# Side-chain swaps in a nanobody against a Nonomuraea AbiEii/AbiGii family protein

The target is a nucleotidyl transferase of the AbiEii/AbiGii toxin family from Nonomuraea, possibly a single domain of it: MRIPAWHAQAIEDVVPFLNRHGLLLVGGYSMQAHGIVDRPSVDLDFAYTGGEPCLRMAALLADEYRAHGYSAAVSAGLLVSRLRIEAPWFPEGEVLEVDVLQRPAHTLDLAGAPIEVEIRPGSRVRTVSHEDAIGQKMIAVLSRFEPRDYLDVYGAAGSHTYEELEALGLARMKDRDPDGVLDLFASIRLPRAADMLVDDLAPYGVAEERVVELRKWIAAWRDDLTRRLGDGSGR

The starting binder is a nanobody (VHH) of 116 residues: QVQLVESGGGLVQPRGSLRLSCAASGFTRRPLMVSWYRQAPGKEREMVSTIFTSSGRTNYSDSVKGRFTISRDNAKNTVYLHMNSLKPEDTAVYYCNALSLRGNPWGQGTQVTVSS

Predicted complex (target, then binder):
């Protein structure tokens, strides 16, 4: 994995806590661990499905970090809370963001049981299955606009169709109307993503030609989905 | 109106086999994904197997991997679950679920009972 030693340490220090509370690695490092992407990540993402309020889970995780010599500040949200952690062994001035994500029941193991992956030699963390990792990323792709999310799901383009990617996300968004989600995705998000700039991916060291390939893949997705929505327009 | 109808359940001996069918009707478009779930008495509904309708790619829960096979006949709009090497633990009501652009309907369920 492409993971700085201080990020790896921040995961390792809390593995017992993660296991006790049913928190699973998701996001960029989960996608890396499955071999779907090869890019640096700037934050840590942990998800759970239990009833513990997200604010409370984040506060407990912050206490766990403080017990390991970190400082931690919590920004509470309803379903996403963020920690900003620092430690004396971090590079000077660096702060690590740690997101705690509360998910609906059964959305972290819909396609398979959680697995253990190696962060670095001799160091393991629990994460979602391969298909569940893609599904979790697709929730973000269908819900917001973030250029790196498209880079991440492009890592699954060789093994998944556009319809499969849509289905993986939508299956985890059962409180939403699929038609409404896909209409917004086709009309707003995909067109915006097809116009992304090379600089939008600069932090990840992506070559210009790969950004061009990604944009073509996204534009083809927009055209394909637009056609599919129009063809079935018994609305 | 969109409907899913499961069939093929019944009483079977341990190590026996059954084939469940999920017949879809009323869809203007093929579902994106069709899944089998099961619910044993006193337990929550759990995923058993999934098939993507465009590619035919499948997923299985660990508890059934190697014993169950999901397949689709596009011409008949039917998804099958071949269940082999059945165990008493497989006793449940089996439901199919379709994810489509027009909703996420469930079938009524079909009972599978594996005698102990």
């Amino acid at each position: 994995m492409r993971i700085p030693a201080w990020h790896a340490q921040a995961i390792e220090d809390v593995v017992p806590f993660l296991n006790r509370h049913g928190l699973l690695l998701v996001g960029g490092y989960s996608m890396q661990a499955h071999g779907i992407v090869d890019r640096p990540s700037v934050d840590l993402d942990f998800a759970y499905t239990g009833g513990e309020p997200c604010l409370r889970m984040a506060a407990l995780l912050a206490d766990e970090y403080r017990a390991h010599g970190y400082s931690a500040a919590v920004s509470a949200g309803l379903l996403v809370s963020r920690l900003r952690i620092e430690a004396p062994w971090f590079p000077e001035g660096e702060v690590l963001e740690v997101d705690v994500l509360q998910r609906p029941a059964h959305t972290l193991d819909l396609a398979g049981a959680p697995i253990e992956v190696e962060i670095r030699p001799g160091s393991r963390v629990r994460t979602v299955s391969h298909e569940d990792a893609i599904g979790q990323k697709m929730i973000a792709v269908l819900s917001r606009f973030e250029p790196r999310d498209y880079l991440d799901v492009y890592g699954a383009a060789g093994s998944h169709t556009y319809e499969e990617l849509e289905a993986l996300g939508l299956a985890r968004m059962k409180d939403r109307d699929p038609d409404g989600v896909l209409d917004l995705f086709a009309s707003i998000r995909l067109p915006r993503a097809a116009d992304m700039l090379v600089d939008d991916l600069a932090p990840y060291g992506v070559a210009e030609e790969r950004v061009v390939e990604l944009r073509k893949w996204i534009a083809a997705w927009r055209d394909d989905l637009t056609r599919r929505l129009g063809d079935g327009s018994g609305r | 109106q969109v409907q899913l109808v499961e069939s093929g359940g019944g009483l079977v001996q341990p190590r026996g086999s059954l084939r469940l069918s999920c017949a879809a009707s009323g869809f203007t478009r093929r579902p994106l994904m069709v899944s089998w779930y099961r619910q044993a008495p006193g337990k929550e509904r759990e995923m058993v197997s999934t098939i993507f309708t465009s590619s035919g790619r499948t997923n299985y829960s660990d508890s059934v991997k190697g014993r169950f096979t999901i397949s689709r006949d596009n011409a008949k709009n039917t998804v099958y679950l071949h269940m082999n090497s059945l165990k008493p633990e497989d006793t449940a009501v089996y439901y199919c679920n379709a994810l489509s652009l027009r909703g996420n309907p469930w079938g009524q369920g079909t009972q599978v009972t594996v005698s102990s």

Both chains are numbered sequentially, without an antibody numbering scheme. The site centres on the target's helical stretch from E163 to K174 and the preceding loop, S159 to T161. It extends to the loop around L110, the segment around D179, and the end of the chain from L225 to R235.

At the outset, binder L32, F52 and L99 gather around target A167, while binder S55 and R57 engage target E164. Binder R29 and R102 reach toward the target's C-terminal end, and framework M47 rests on target L110 and A111. Every structure and outcome here comes from computation, and none from a laboratory measurement.

## Step 1: F52L

Replacing F52 in the binder's CDR2 with leucine gives a large predicted loss, and the starting design remains the running best. The phenylalanine ring lies against target E164, A167 and L168, whereas the leucine variant cannot be placed reliably on the target. Since leucine is also hydrophobic, this patch probably needs the breadth or flat shape of the ring.

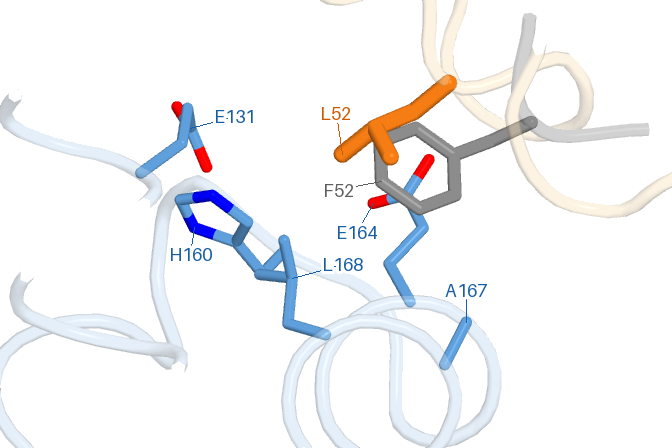
The F52L swap beside target E164, A167 and L168, with the old side chain in gray, the new one in orange and target residues in blue. Here and below, any dashes link polar atoms that lie close in one sampled model; the text counts only contacts that most of the models share.

## Step 2: R57S

With serine in place of R57 in CDR2, the design scores far below the running best and is set aside. Arginine forms a salt bridge with target E164 and a hydrogen bond to the backbone of target S159. The variant has no dependable binding mode, plausibly because a short, neutral side chain supplies neither the reach nor the charge.

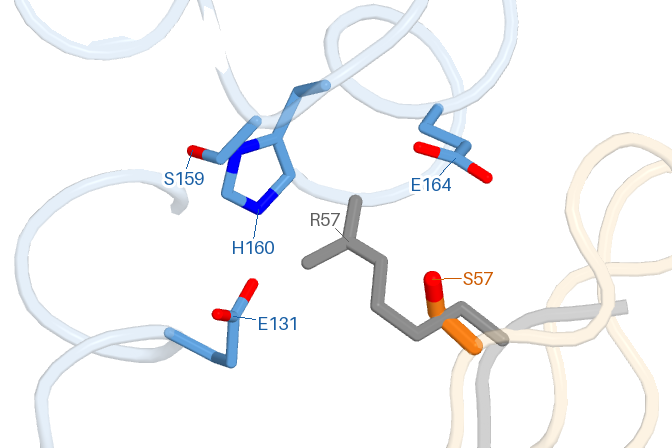
The R57S swap with target S159, H160 and E164.

## Step 3: M33K

The CDR1 swap M33K is predicted to bind much worse and is dropped. Methionine only grazes target A167 and A171, so its contacts hardly explain why the variant lacks a well-defined complex. One possibility is that lysine brings a charge against two alanines that cannot compensate for the water it would shed.

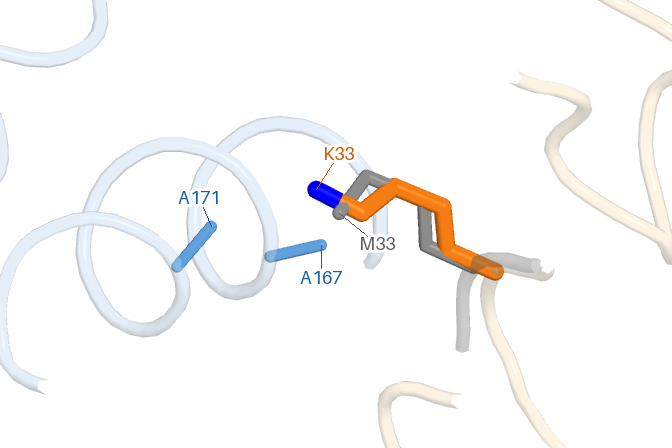
M33K laid onto the earlier design's pose, next to target A167 and A171.

## Step 4: L32M and F52R

Combining L32M in CDR1 with F52R in CDR2 produces a large predicted loss, and neither is kept. Both original side chains lean on target A167, with binder F52 also covering target E164 and L168. No credible arrangement emerges for the variant. A charged arginine seems ill suited to the largely nonpolar patch under the ring, although the effects of the two swaps cannot be separated.

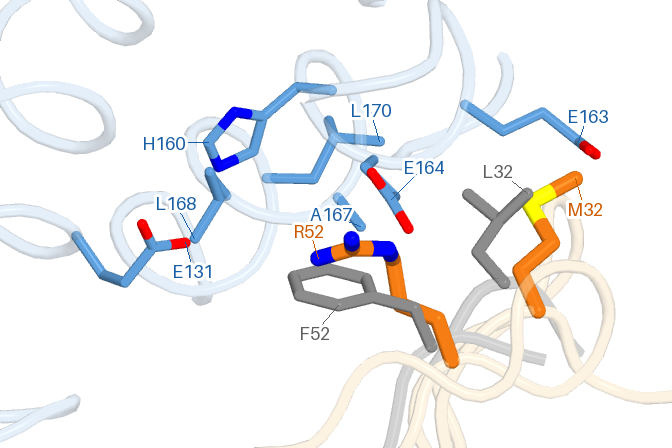
F52R and L32M superimposed on the earlier pose, with target E163, E164, A167 and L168.

## Step 5: N104Y

Tyrosine in place of N104 in CDR3 brings a predicted gain, and this design becomes the running best. Asparagine only brushes target K174. Tyrosine lies against K174 and P178 and forms a hydrogen bond to the backbone of target L170. Its ring probably suits the nonpolar surfaces of proline and the lysine stem. Elsewhere, binder R57 settles against target E164, and binder L101 gains a backbone-to-backbone hydrogen bond with target D179.

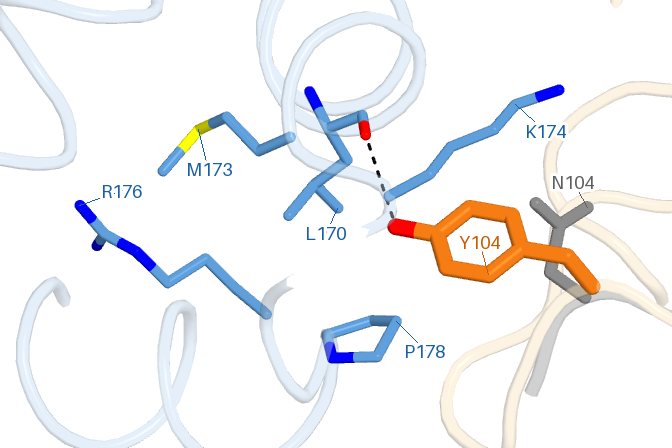
The N104Y swap among target L170, K174 and P178.

## Step 6: R57Y and R102Q

The variant carrying R57Y in CDR2 and R102Q in CDR3 is expected to be a much weaker binder, so the running best stands. Beforehand, R57 pairs with target E164 and contacts S159 and H160, while R102 pairs with target D179. Afterwards, the binder's position is uncertain. Removing both positive charges from acidic partners is a likely cause, with the share of each unknown.

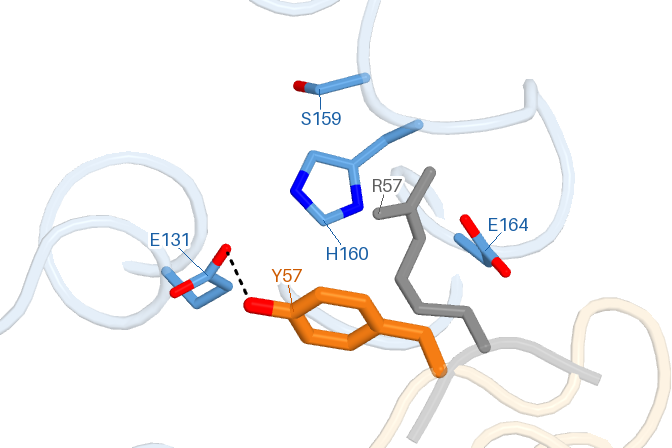
The R57Y swap near target S159, H160 and E164.

## Step 7: L32F

On its own, L32F in CDR1 scores far below the running best and is discarded. Leucine at this stage sits against target E163, and the phenylalanine variant finds no convincing fit. The space beside the target helix may be too tight for a larger, rigid ring.

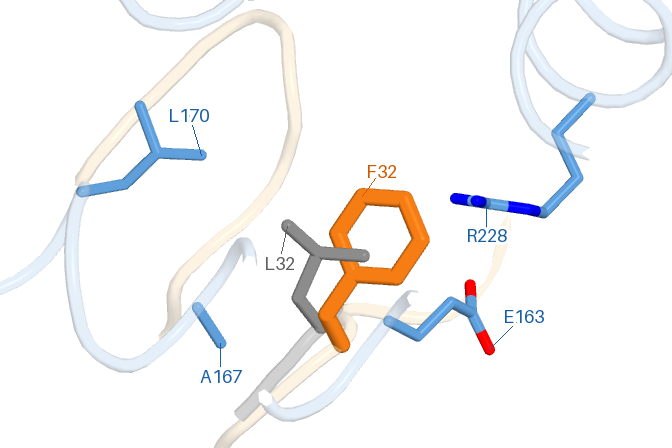
L32F laid onto the earlier pose, with target E163, A167, L170 and R228.

## Step 8: R29F and S55T

Together, R29F in CDR1 and S55T in CDR2 yield a design predicted to bind better, and both enter the running best. Threonine keeps serine's hydrogen bond to target E164 and adds packing against that residue, presumably through its extra methyl group. Binder R29 had touched target G232, while F29 has no consistent partner in this structure.

Binder L101 also gains contact with target R228, and binder Y104 loses its hydrogen bond to target L170. The closer fit at E164 is a reasonable explanation for the gain, but neither swap is tested alone.

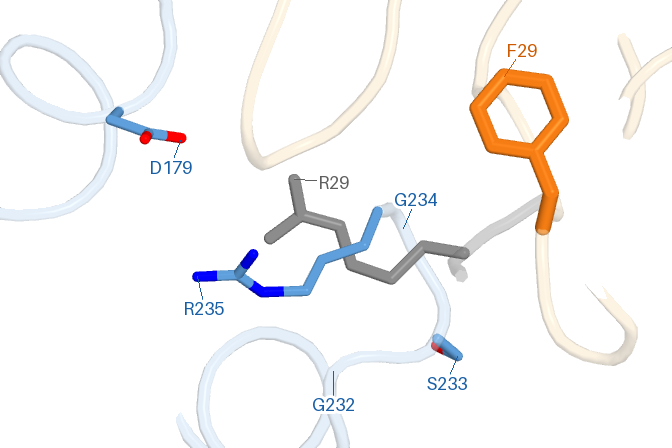
The R29F swap beside target G232, S233, G234 and R235.

## Step 9: V34T and G103S

The pair V34T in CDR1 and G103S in CDR3 scores above the running best and is carried forward. Binder position 34 makes no lasting contact with the target as either valine or threonine. Position 103 exchanges a faint contact with target P178 for equally faint ones with G234 and R235. These contacts do not explain the gain, which might reflect a change in loop shape.

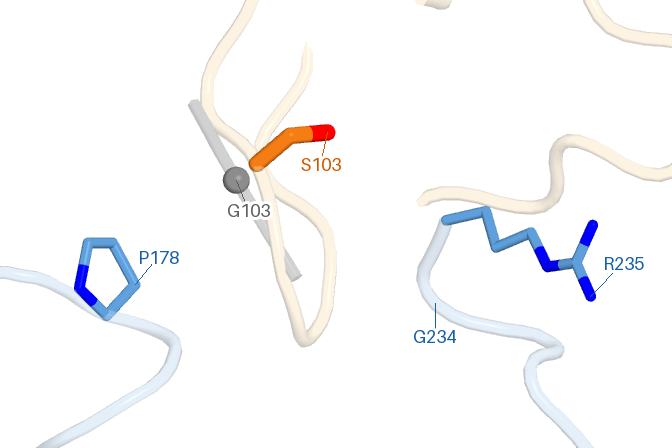
The G103S swap with target P178, G234 and R235.

## Step 10: T28V and L101I

Introducing T28V in CDR1 and L101I in CDR3 leaves predicted binding essentially unchanged, and the running best is retained. Binder position 28 skims target S233 in both forms. Isoleucine preserves leucine's packing against target L182, R228 and L229 but gives up G234.

Nearby, binder L99 picks up target P178 and binder Y104 picks up target A171, while binder S54 loses target E163. The patch around position 101 appears to accept either aliphatic shape.

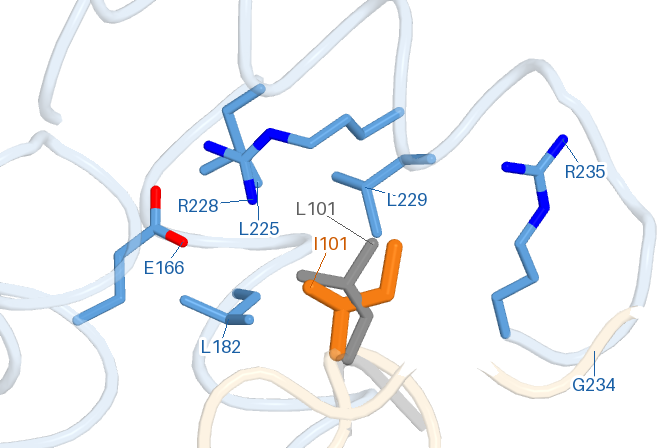
The L101I swap facing target L182, R228, L229 and G234.

## Step 11: R57L and L101I

When R57L in CDR2 accompanies L101I in CDR3, the result is a large predicted loss, and the pair is rejected. In the running best, R57 holds target S159, H160 and E164, and L101 lies on the patch around target L229. The variant cannot be positioned with any certainty. Because L101I is tolerated alongside T28V in step 10, suspicion falls on leucine at 57, which can form neither the salt bridge nor the side-chain hydrogen bond.

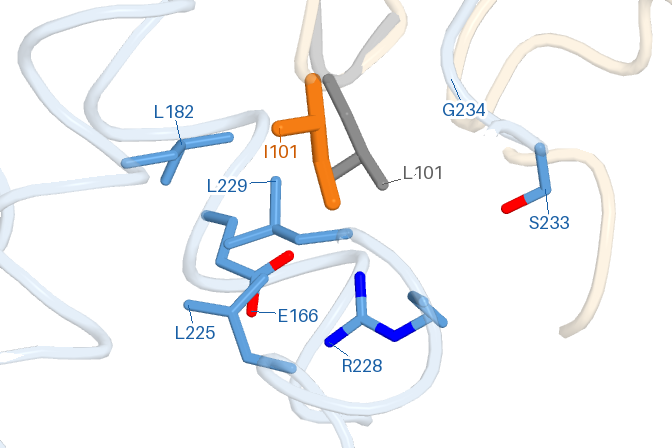
L101I superimposed on the earlier pose, with target L182, L225, R228 and L229.

## Step 12: R57G and L99D

A design with R57G in CDR2 and L99D in CDR3 is predicted to bind far worse and is not kept. Glycine removes the side chain that links target S159 and E164. Aspartate puts a negative charge where leucine covers the nonpolar target residues A167, L170 and A171. Either change could account for the absence of a reliable complex.

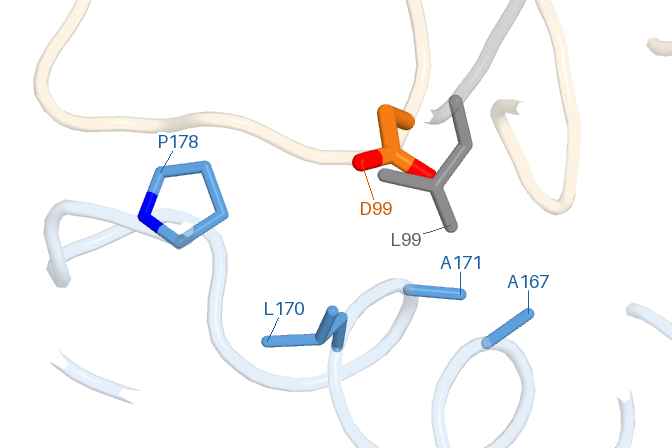
The L99D swap beside target A167, L170 and A171.

## Step 13: M33A and N97Q

With M33A in CDR1 and N97Q in CDR3, the nanobody is expected to be a stronger binder and becomes the running best. Methionine by now rests on target A167, which alanine only just reaches. Glutamine, one carbon longer than asparagine, makes a light new contact with target K174. Binder R57 regains packing against target E164, while binder L32 loses contact with target A167.

A small neutral residue at 33 may let its neighbours settle without the charge that lysine brings in step 3. The gain nevertheless belongs to the two swaps jointly.

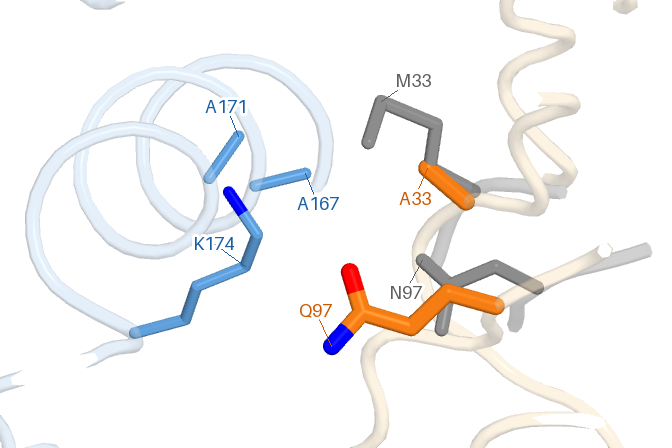
M33A and N97Q with target A167, A171 and K174.

## Step 14: R102G and Y104F

The CDR3 swaps R102G and Y104F score far below the running best, which stays in place. R102 now forms a salt bridge with target D183, lies against target L229 and donates a hydrogen bond to its backbone. Binder Y104 rests on target L170. The variant has no trustworthy placement. Glycine forfeits the arginine contacts and may loosen the loop, whereas phenylalanine keeps the ring, but a role for the missing hydroxyl cannot be excluded.

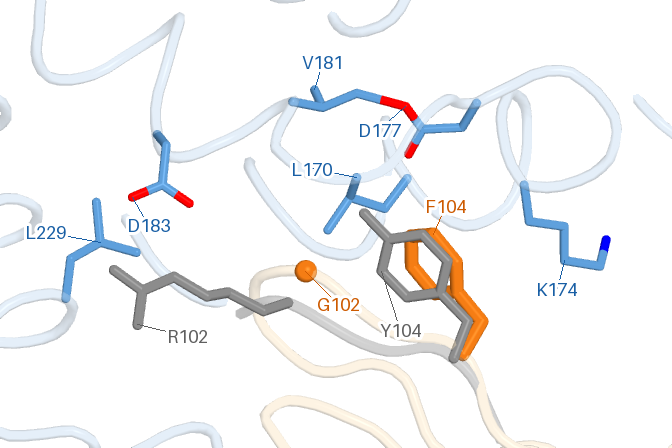
Y104F and R102G laid onto the earlier pose, with target L170, K174, D183 and L229.

## Step 15: F29H and L101Y

Pairing F29H in CDR1 with L101Y in CDR3 gives a predicted loss, and neither is adopted. Histidine trades phenylalanine's contact with target R235 for packing against D231 and G232 and a hydrogen bond to the D231 backbone. Tyrosine keeps target R228 and L229, reaches L182 and L225, and forms a hydrogen bond with R228, but the packing and backbone hydrogen bond with target G234 disappear.

Further away, binder R30 loses its salt bridge with target E163, and binder S54 and L99 lose packing against target T161 and L170, respectively. The new local contacts may come at the cost of the fit along the central helix.

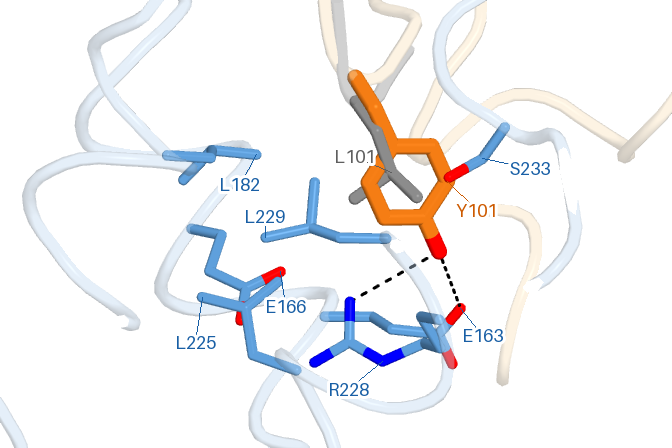
The L101Y swap among target L182, L225, R228 and L229.

## Step 16: R57F

Phenylalanine in place of R57 in CDR2 is expected to make a much weaker binder, leaving the running best unchanged. Arginine lies along target H160 and E164 while bonding to the S159 backbone and the E164 carboxylate. The variant yields no well-supported complex, suggesting that bulk cannot replace these polar interactions.

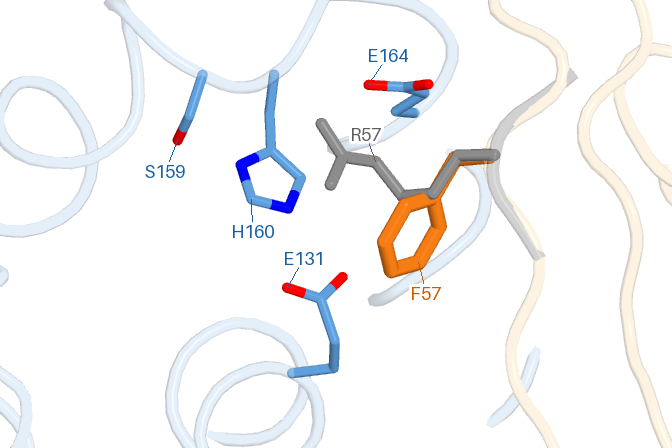
R57F superimposed on the earlier pose, with target S159, H160 and E164.

## The combined swaps

The overall best is the design from step 13, carrying R29F, M33A, V34T, S55T, N97Q, G103S and N104Y. It is predicted to bind far better than the starting nanobody, and its interface is modelled with confidence.

Its sequence is: QVQLVESGGGLVQPRGSLRLSCAASGFTFRPLATSWYRQAPGKEREMVSTIFTSTGRTNYSDSVKGRFTISRDNAKNTVYLHMNSLKPEDTAVYYCQALSLRSYPWGQGTQVTVSS

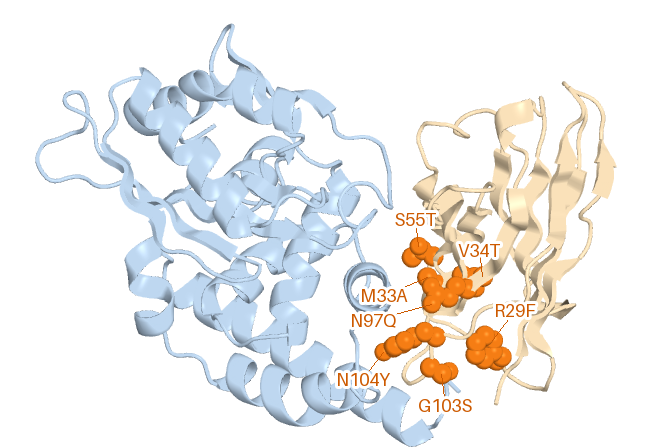
The whole final complex, with the target in pale blue, the binder in pale orange and side chains that differ from the start as orange spheres.

## What the target wants from a binder

The predictions favor a CDR2 built around target E164. Binder position 57 calls for arginine, which combines a salt bridge with a hydrogen bond to the target S159 backbone. Every design lacking it shows a large predicted loss, including the single swaps to serine and phenylalanine. Binder position 52 favors phenylalanine over target A167 and L168, and position 55 suits a small hydroxyl-bearing residue, with threonine arriving as part of a favorable pair.

Along the rest of the helix, the favored binder has leucines at 32 and 99, alanine at 33 together with glutamine at 97, and tyrosine at 104, the only gain traced to a single swap. Near the target's C-terminal end, binder position 101 accepts leucine or isoleucine, and arginine at 102 finds an acidic partner in target D179 or D183.

The predictions argue against lysine at binder position 33, a bulky ring at 32, and shrinking F52 to leucine. Paired swaps warn more tentatively against charge at 52 or 99, tyrosine at 101, and removing R102. Added contacts at the edge of the site seem to help only while the fit on the central helix is preserved.